Shaping a helical minibinder against HdeB

A single tryptophan stands out in the acid stress chaperone HdeB from Hyphomicrobiales, its broad indole ring set in a helix rich in nonpolar side chains. This protein is the target, and the binder is a 64-residue miniprotein of two helices. Nothing here is measured in a laboratory: every structure and every outcome is a computed prediction.

Target sequence: MKKTLSVVLLAITCLSSLPVKAQQLDLSTVTCKDFVTSDKDTIGLIMMWLVGFYAAQDAKPIVDFDKMKENGGKLGEYCGKNPSHSLITAADDVLK

Starting binder: MSKEEAERNLAALVRGFRFIVALYLEEIGKLSEEEREEFEKEFNRLSEKFKEVAKALIEIIENQ

Computed backbone of the complex, before any changes:
Amino acid sequence: MKKTLSVVLLAITCLSSLPVKAQQLDLSTVTCKDFVTSDKDTIGLIMMWLVGFYAAQDAKPIVDFDKMKENGGKLGEYCGKNPSHSLITAADDVLK
Amino acid sequence: MSKEEAERNLAALVRGFRFIVALYLEEIGKLSEEEREEFEKEFNRLSEKFKEVAKALIEIIENQ
């Protein structure tokens, strides 16, 4: 039933009408510890941004889903082992 | 945040969301009906967060 999904999406949007600051979009200050200890919604948003950012730097217009999943796991593993490293340093190492 | 920074962040976010949608569509066909329901719930949460942040970025772009 697709109506239920659409209604849920609309209701969540209405409930989220509070002002949203773009506070979590300056990733230059985020460490790996900050990343892995963030809530799921923040982690998901950051991963979305990183995937889009590094896909634009790739000259190939080909989506490799297995590689995407592997790279996400590698980033989480890297950051668990290197909590004091910056997230961008980790992403440059793992996602390029 | 400047207009130019907001434009760059929005472009990256939209591009990333397209890849996540594509991954979702590939993975959901592999799941049982029970697993699909949970997976759809998590995807919907991420989609709402994307819309919320994208809206905030668009407002910055349009108000400068």
């Amino acid at each position: 039933m697709k109506k239920t999904l659409s209604v849920v999406l609309l209701a969540i949007t209405c409930l989220s009408s509070l002002p949203v600051k773009a506070q979590q979009l300056d990733l230059s200050t985020v460490t790996c510890k900050d990343f892995v200890t963030s809530d799921k919604d923040t982690i998901g948003l950051i991963m979305m941004w990183l995937v889009g950012f590094y896909a634009a730097q790739d000259a190939k217009p080909i989506v490799d889903f297995d590689k995407m999943k592997e790279n996400g796991g590698k980033l989480g593993e890297y950051c668990g082992k290197n909590p004091s490293h910056s997230l961008i340093t980790a992403a440059d190492d793992v996602l390029k | 945040m400047s207009k130019e920074e907001a434009e760059r962040n929005l472009a990256a976010l939209v591009r990333g969301f397209r890849f996540i949608v594509a991954l979702y569509l590939e993975e959901i066909g592999k799941l049982s009906e029970e697993e699909r329901e949970e997976f759809e719930k998590e995807f919907n949460r991420l989609s709402e967060k994307f819309k919320e942040v994208a809206k905030a970025l668009i407002e910055i772009i349009e108000n400068q």

Each round makes one or more replacements in the template, the best binder so far. A variant becomes the template only if it fares better.

Round 1 makes Phe19Tyr in the first helix of the starting binder, which has no reliable placement on the target and so no contacts to describe. Swapped into the template, the replacement impairs predicted binding. The variant cannot be placed either, leaving the cost of the added hydroxyl unexplained.

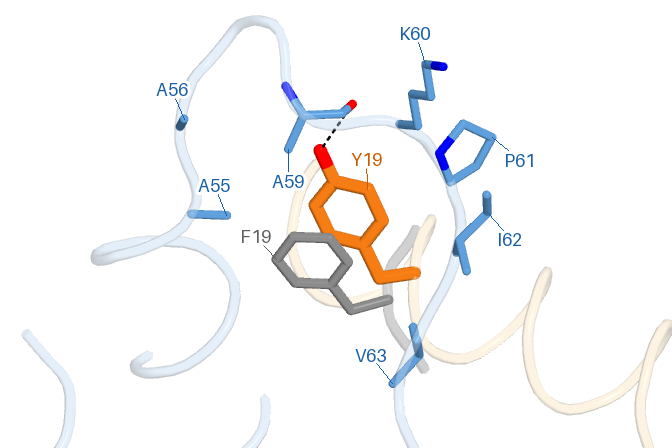
Phe19Tyr, with the old side chain in gray, the new one in orange and target residues, including Ala55, Pro61 and Val63, in blue. Only one of the repeated predictions is pictured each time, with dashes for its possible hydrogen bonds; some don't hold up in repeat predictions, and the text doesn't count them.

Round 2 makes Leu23Ala/Glu27Lys/Leu57Phe in the same unplaced binder, the first two in the first helix and the third in the second. With these in place, predicted binding rises sharply, and the variant becomes the template. It adopts a definite pose: Ala23 rests against target Val63 and Phe65, Lys27 lies on target Phe65 and forms a salt bridge with target Asp66, and Phe57 meets target Leu25. A smaller side chain may let the helix approach, and the charge reversal may turn repulsion into attraction, but the three contributions cannot be separated.

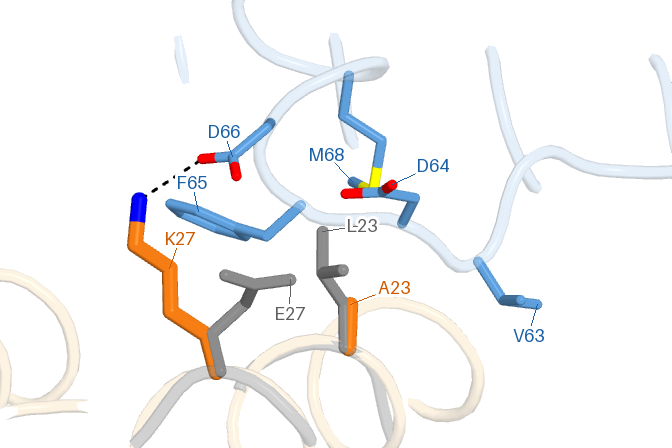
Leu23Ala/Glu27Lys beside target Val63, Phe65 and Asp66.

Round 3 tries Asn9Asp/Ile20His/Leu46Tyr. In the first helix, Asn9 hydrogen-bonds to target Trp49 and Ile20 touches target Met48 and Met68; in the second, Leu46 covers target Gly44 and Met48. Grafting the set onto the template greatly loosens its modelled grip. No dependable pose remains, plausibly because polar groups now intrude on a nonpolar patch, though the new charge at position 9 could also be responsible.

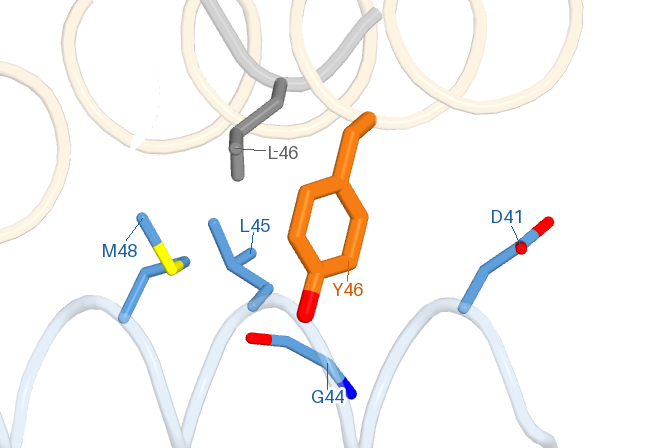
Leu46Tyr near target Gly44, Leu45 and Met48.

Round 4 makes Leu13Glu, where the first-helix leucine nestles among target Leu45, Met48 and Trp49. Given this replacement, the variant is expected to fall far short of the template in binding. It loses its defined position on the target. Burying a carboxylate strips away its water, and these neighbours offer no positive charge in return, which probably explains the loss.

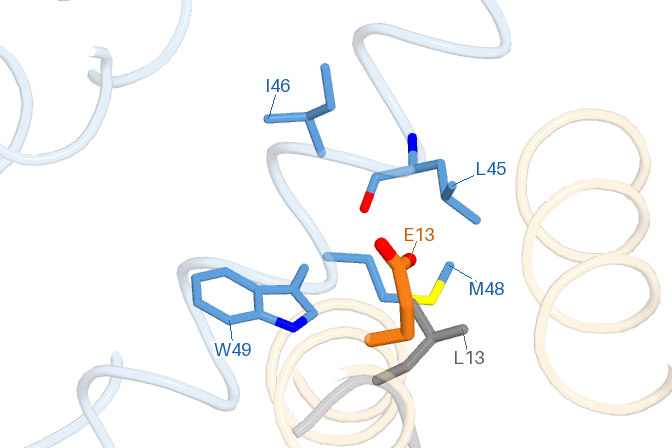
Leu13Glu with target Leu45, Met48 and Trp49.

Round 5 makes Glu5Thr early in the first helix, where the glutamate lies close to another negative charge, target Asp26. Introduced into the template, the replacement boosts predicted binding and is carried forward. Thr5 sits against that aspartate, as binder Asn9 now does too, and the asparagine gains a hydrogen bond to the backbone of target Leu27. Relieving the repulsion seems to let this end of the helix settle.

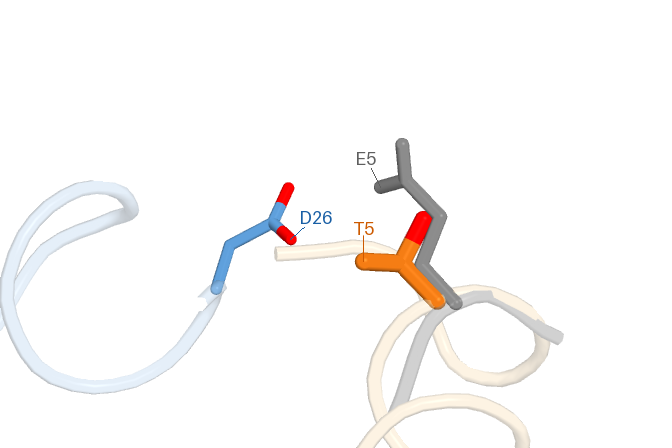
Glu5Thr next to target Asp26.

Round 6 tests Asn9Arg. The asparagine hydrogen-bonds to target Asp26, Trp49 and the Leu27 backbone. With arginine in place, predicted binding falls steeply. The variant has no credible pose. Although a positive charge might seem suited to the aspartate, arginine is probably too long for a space where a compact amide serves three partners.

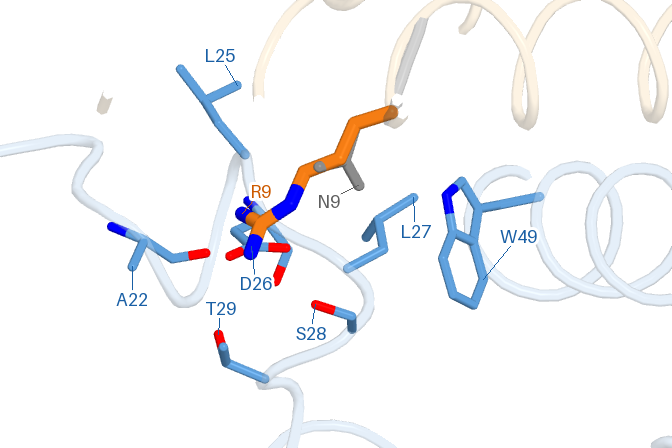
Asn9Arg with target Asp26, Leu27 and Trp49.

Round 7 pairs Glu26Lys/Phe39Leu. Binder Glu26, in the first helix, has no lasting target contact, while Phe39, in the second, leans on target Phe65. Grafting the pair onto the template improves its modelled grip, and both are kept. Leu39 touches the same ring, and Lys26 remains free of steady contact. A better fit or a longer-range charge effect is possible, but the contacts do not decide.

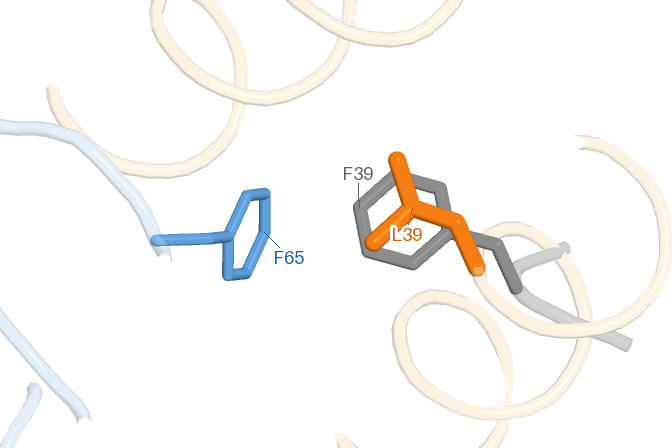
Phe39Leu beside target Phe65.

Round 8 combines Phe19Ile/Gly29Lys/Ala56Met. Phe19 spans target Val51, Ala55 and Pro61; binder Gly29 in the first helix and Ala56 in the second have no regular partners. Given these replacements, the variant is expected to bind less well than the template. Ile19 touches target Val51 and Val63, Met56 reaches target Val20 and Leu25, and binder Asn9 no longer presses against target Asp26. Either altered region could account for the decline.

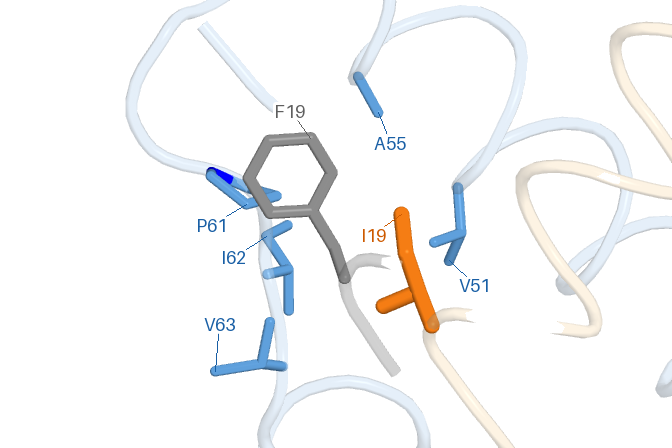
Phe19Ile with target Val51, Ala55, Pro61 and Val63.

Round 9 tries Phe19Ile/Phe50Tyr, changing that same first-helix ring and a second-helix ring that lies on target Met48. Swapped into the template, the pair weakens predicted binding. Ile19 again meets target Val51 and Val63, and Tyr50 stays on the methionine, but binder Thr5 parts from target Asp26. The hydroxyl may suit its nonpolar surroundings poorly, though its effect is not isolated.

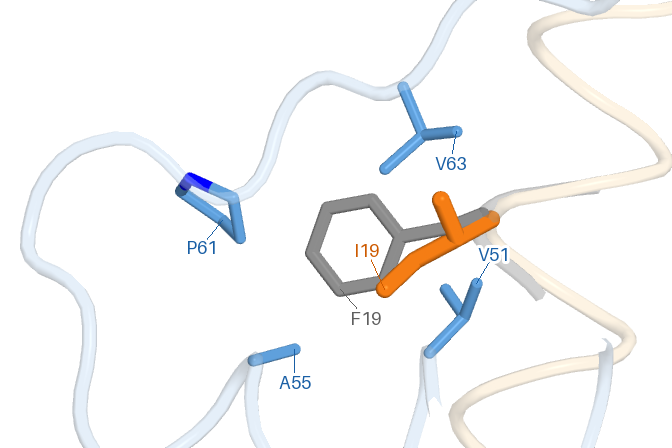
Phe19Ile near target Val51, Pro61 and Val63.

Round 10 takes Phe19Ile/Ala56Met, replacing the ring over target Val51, Ala55 and Pro61 along with the unengaged alanine. With both in place, computed binding drops a long way. Ile19 retains only target Val51, while Met56 contacts target Lys21 and Leu25. Binder Thr5 and Asn9 both lose hold of target Asp26, hydrogen bond included, suggesting that the methionine may disturb this neighbouring polar cluster.

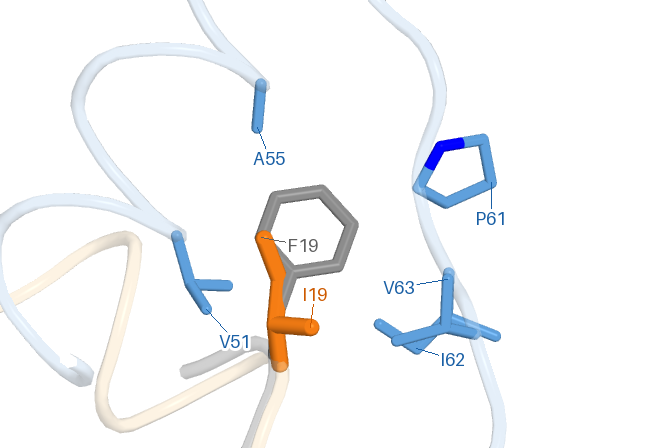
Phe19Ile beside target Val51, Ala55 and Pro61.

Round 11 joins Phe50Tyr/Ala56Met in the second helix, where only the phenylalanine has a partner, target Met48. Grafting them onto the template loosens its predicted grip. Tyr50 keeps that partner, Met56 finds target Leu25, and binder Asn9 moves against target Trp49, but Thr5 leaves target Asp26. The added contacts apparently do not repay the disturbance.

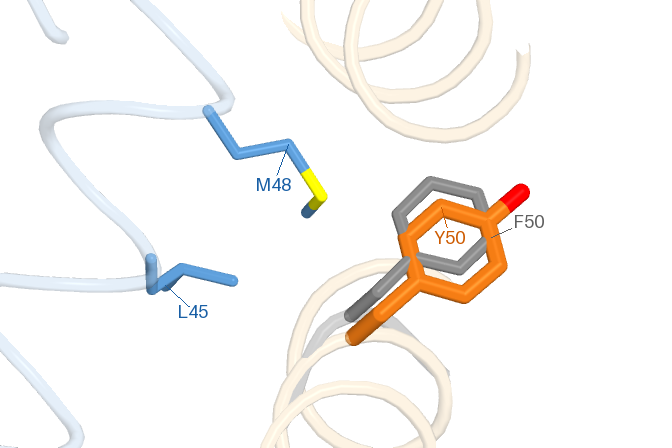
Phe50Tyr with target Leu45 and Met48.

Round 12 makes Ala12Pro/Phe57Leu. First-helix Ala12 fits against target Trp49 and Phe53, and Phe57 against target Leu25. Given this pair, the variant is expected to bind far more weakly than the template. No clear pose survives. Proline lacks the backbone hydrogen-bond donor that a helix needs, making it the likelier culprit, although the lost ring may contribute.

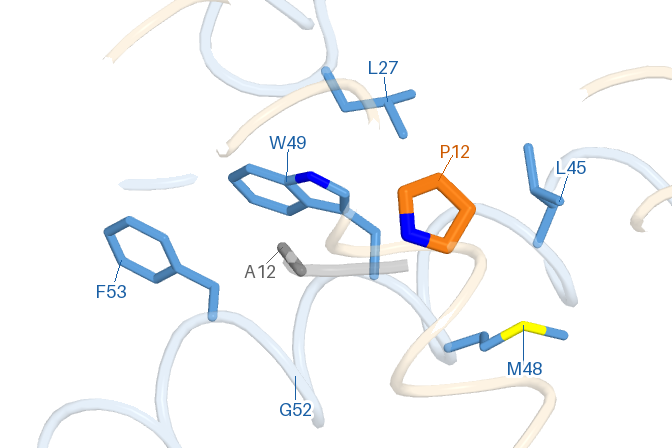
Ala12Pro near target Trp49, Gly52 and Phe53.

Round 13 tests Phe19Ile/Val21Thr in the first helix. The ring covers target Val51, Ala55 and Pro61, whereas binder Val21 makes no persistent contact. Swapped into the template, the pair leaves predicted binding about the same. Ile19 touches only target Val51 and Thr21 gains no partner, so the ring's wider reach appears dispensable here.

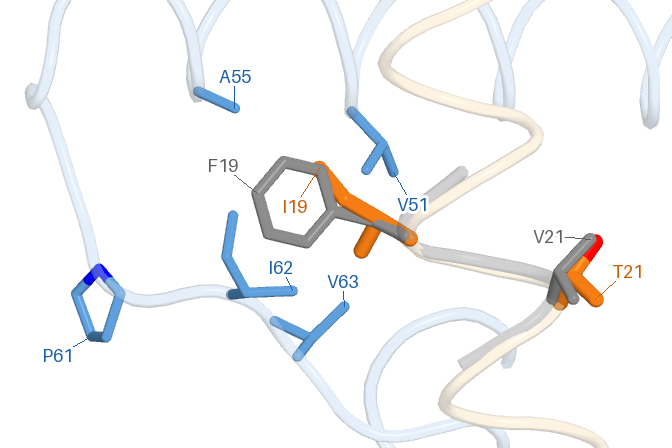
Phe19Ile/Val21Thr with target Val51, Ala55 and Pro61.

Round 14 makes Tyr24Val, at a first-helix residue that lies against target Phe65. With valine in place, predicted binding falls. Val24 still reaches the phenylalanine, but binder Lys49 loses contact with target Asp41. The smaller side chain probably covers the ring less fully, and its branching close to the backbone is less favourable in a helix.

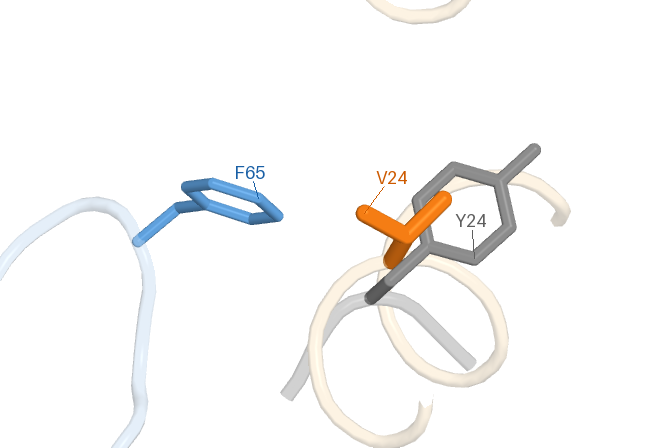
Tyr24Val beside target Phe65.

Round 15 tries Ala23Pro, where the alanine tucks against the target loop of Val63, Asp64 and Phe65. Grafting proline onto the template severely weakens its modelled grip. The binder can no longer be placed with confidence, most likely because proline distorts the helix just where it approaches the loop.

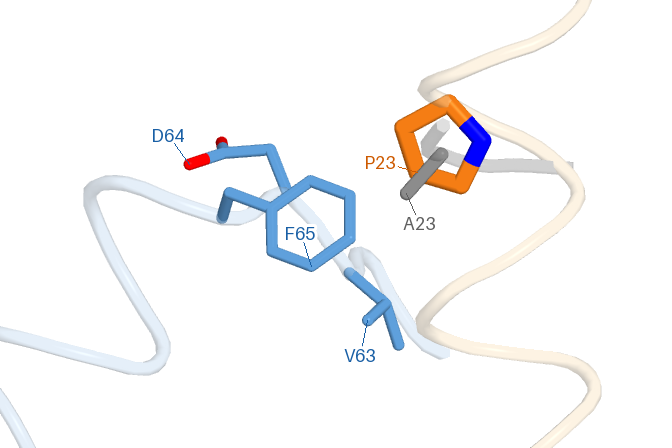
Ala23Pro with target Val63, Asp64 and Phe65.

Round 16 combines Val14Gln/Tyr24Val/Ala56Met. Tyr24 touches target Phe65, while first-helix Val14, like Ala56, has no steady partner. Given all three, the variant is expected to fall short of the template in binding. Val24 stays on target Phe65 and Met56 meets target Leu25. Other contacts shift: binder Asn9 presses on target Trp49 as Ala12 leaves it, Leu46 trades target Gly44 for Leu45, and Thr5 loses target Asp26. Tyr24Val is unfavourable alone and may suffice to explain the result.

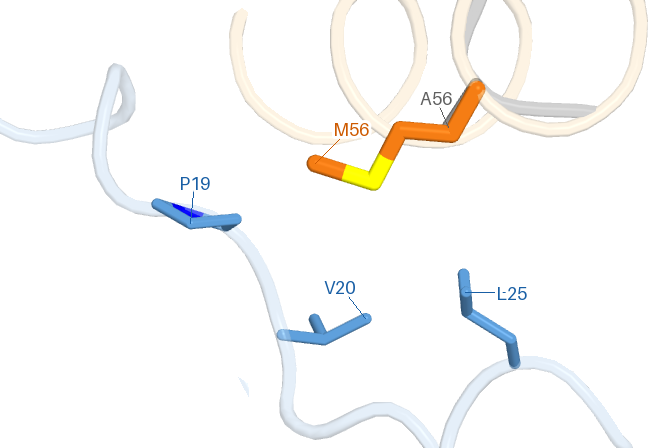
Ala56Met near target Pro19, Val20 and Leu25.

Round 17 makes Arg15Gln/Phe57Tyr. First-helix Arg15 stretches across target Gly52, Ala55 and Ala56, and Phe57 rests on target Leu25. Swapped into the template, the pair greatly impairs predicted binding. No reliable pose emerges. Glutamine may cover the small target residues less well, or the tyrosine hydroxyl may be unwelcome beside leucine.

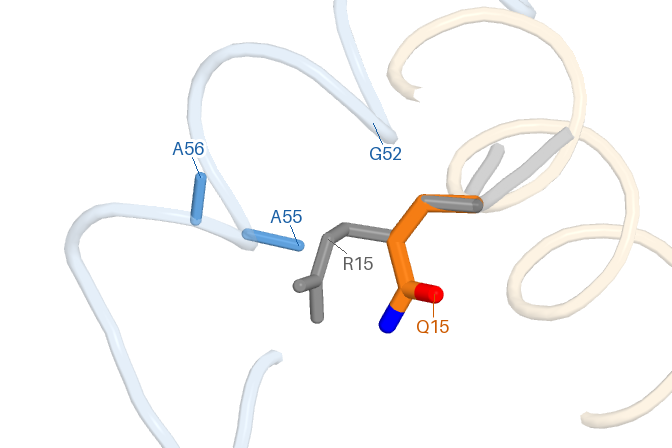
Arg15Gln with target Gly52, Ala55 and Ala56.

Round 18 tries Phe19Ile/Asn44Ser/Ser47Val, changing the ring on target Val51, Ala55 and Pro61 and two second-helix residues without lasting contacts. With these in place, computed binding stays roughly level. Ile19 touches target Val51 and Pro61, and the other two remain unengaged. This again suggests that isoleucine is tolerated, and that its earlier setbacks depend on the accompanying replacements.

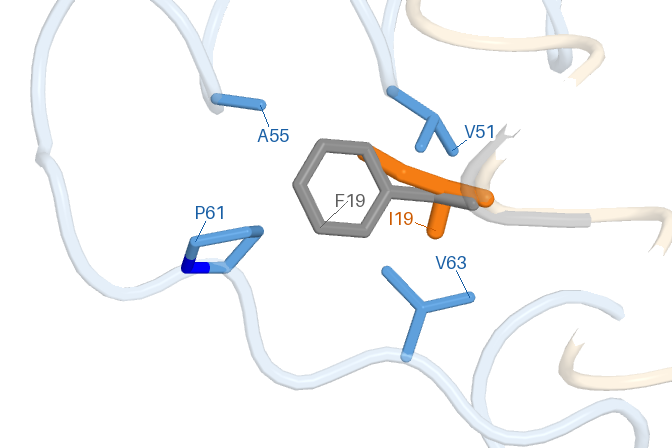
Phe19Ile among target Val51, Ala55, Pro61 and Val63.

Round 19 pairs Phe19Tyr/Glu42Arg. Phe19 occupies the same nonpolar patch, and second-helix Glu42 forms a salt bridge with target Lys69. Grafting both onto the template loosens its predicted grip drastically. The variant has no settled pose. Arginine would face a like charge, and tyrosine was already unfavourable in the starting binder, so both may contribute.

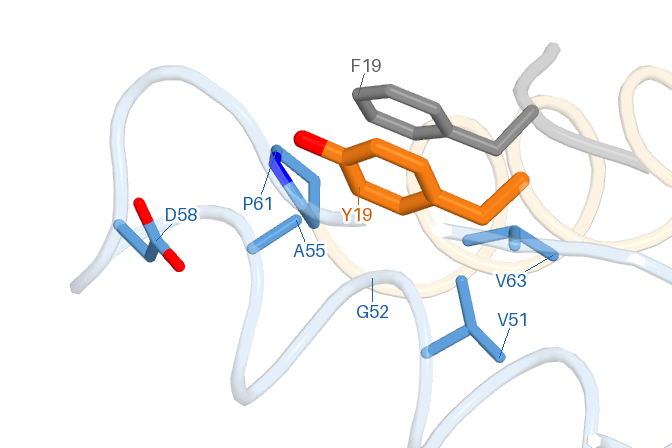
Phe19Tyr near target Val51, Ala55 and Pro61.

The best design is the template from round 7, which carries Glu5Thr/Leu23Ala/Glu26Lys/Glu27Lys/Phe39Leu/Leu57Phe. Its interface is modelled with confidence, and its predicted binding is far better than that of the starting binder.

Final binder: MSKETAERNLAALVRGFRFIVAAYLKKIGKLSEEEREELEKEFNRLSEKFKEVAKAFIEIIENQ

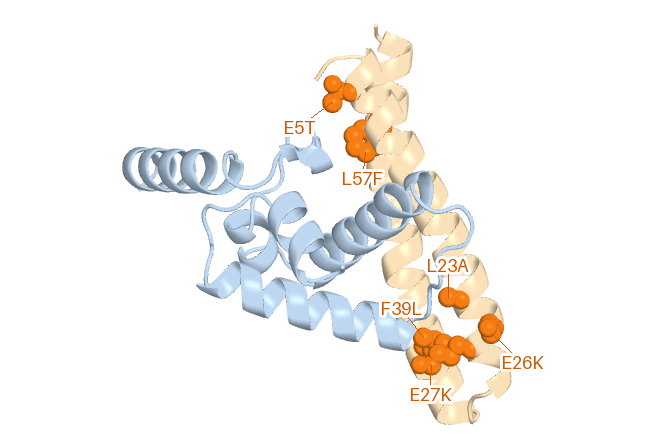
The whole final complex, with the target in pale blue, the binder in pale orange and the side chains that differ from the start as orange spheres.

The predictions favour a binder that covers the target helix around Met48 and Trp49 with nonpolar side chains: Ala12, Leu13, Phe17, Ile20, Leu46 and Phe50. Binder position 19 accepts phenylalanine or, in some combinations, isoleucine, and the long Arg15 lies over the small target residues nearby. Around target Phe65, the preferred binder has a small Ala23, an aromatic Tyr24 and Leu39, while its Phe57 covers target Leu25.

At the polar edges, the favoured arrangement sets neutral Thr5 and compact Asn9 beside target Asp26, and pairs binder Lys27, Glu42 and Arg45 with target Asp66, Lys69 and Asp41, respectively. Single replacements argue against an acid at binder position 5 or 13, arginine at 9, tyrosine at 19, valine at 24 and proline within the contacting helix. Tyrosine at 46, 50 or 57 and methionine at 56 also look best avoided, although they are seen only in combination with other replacements.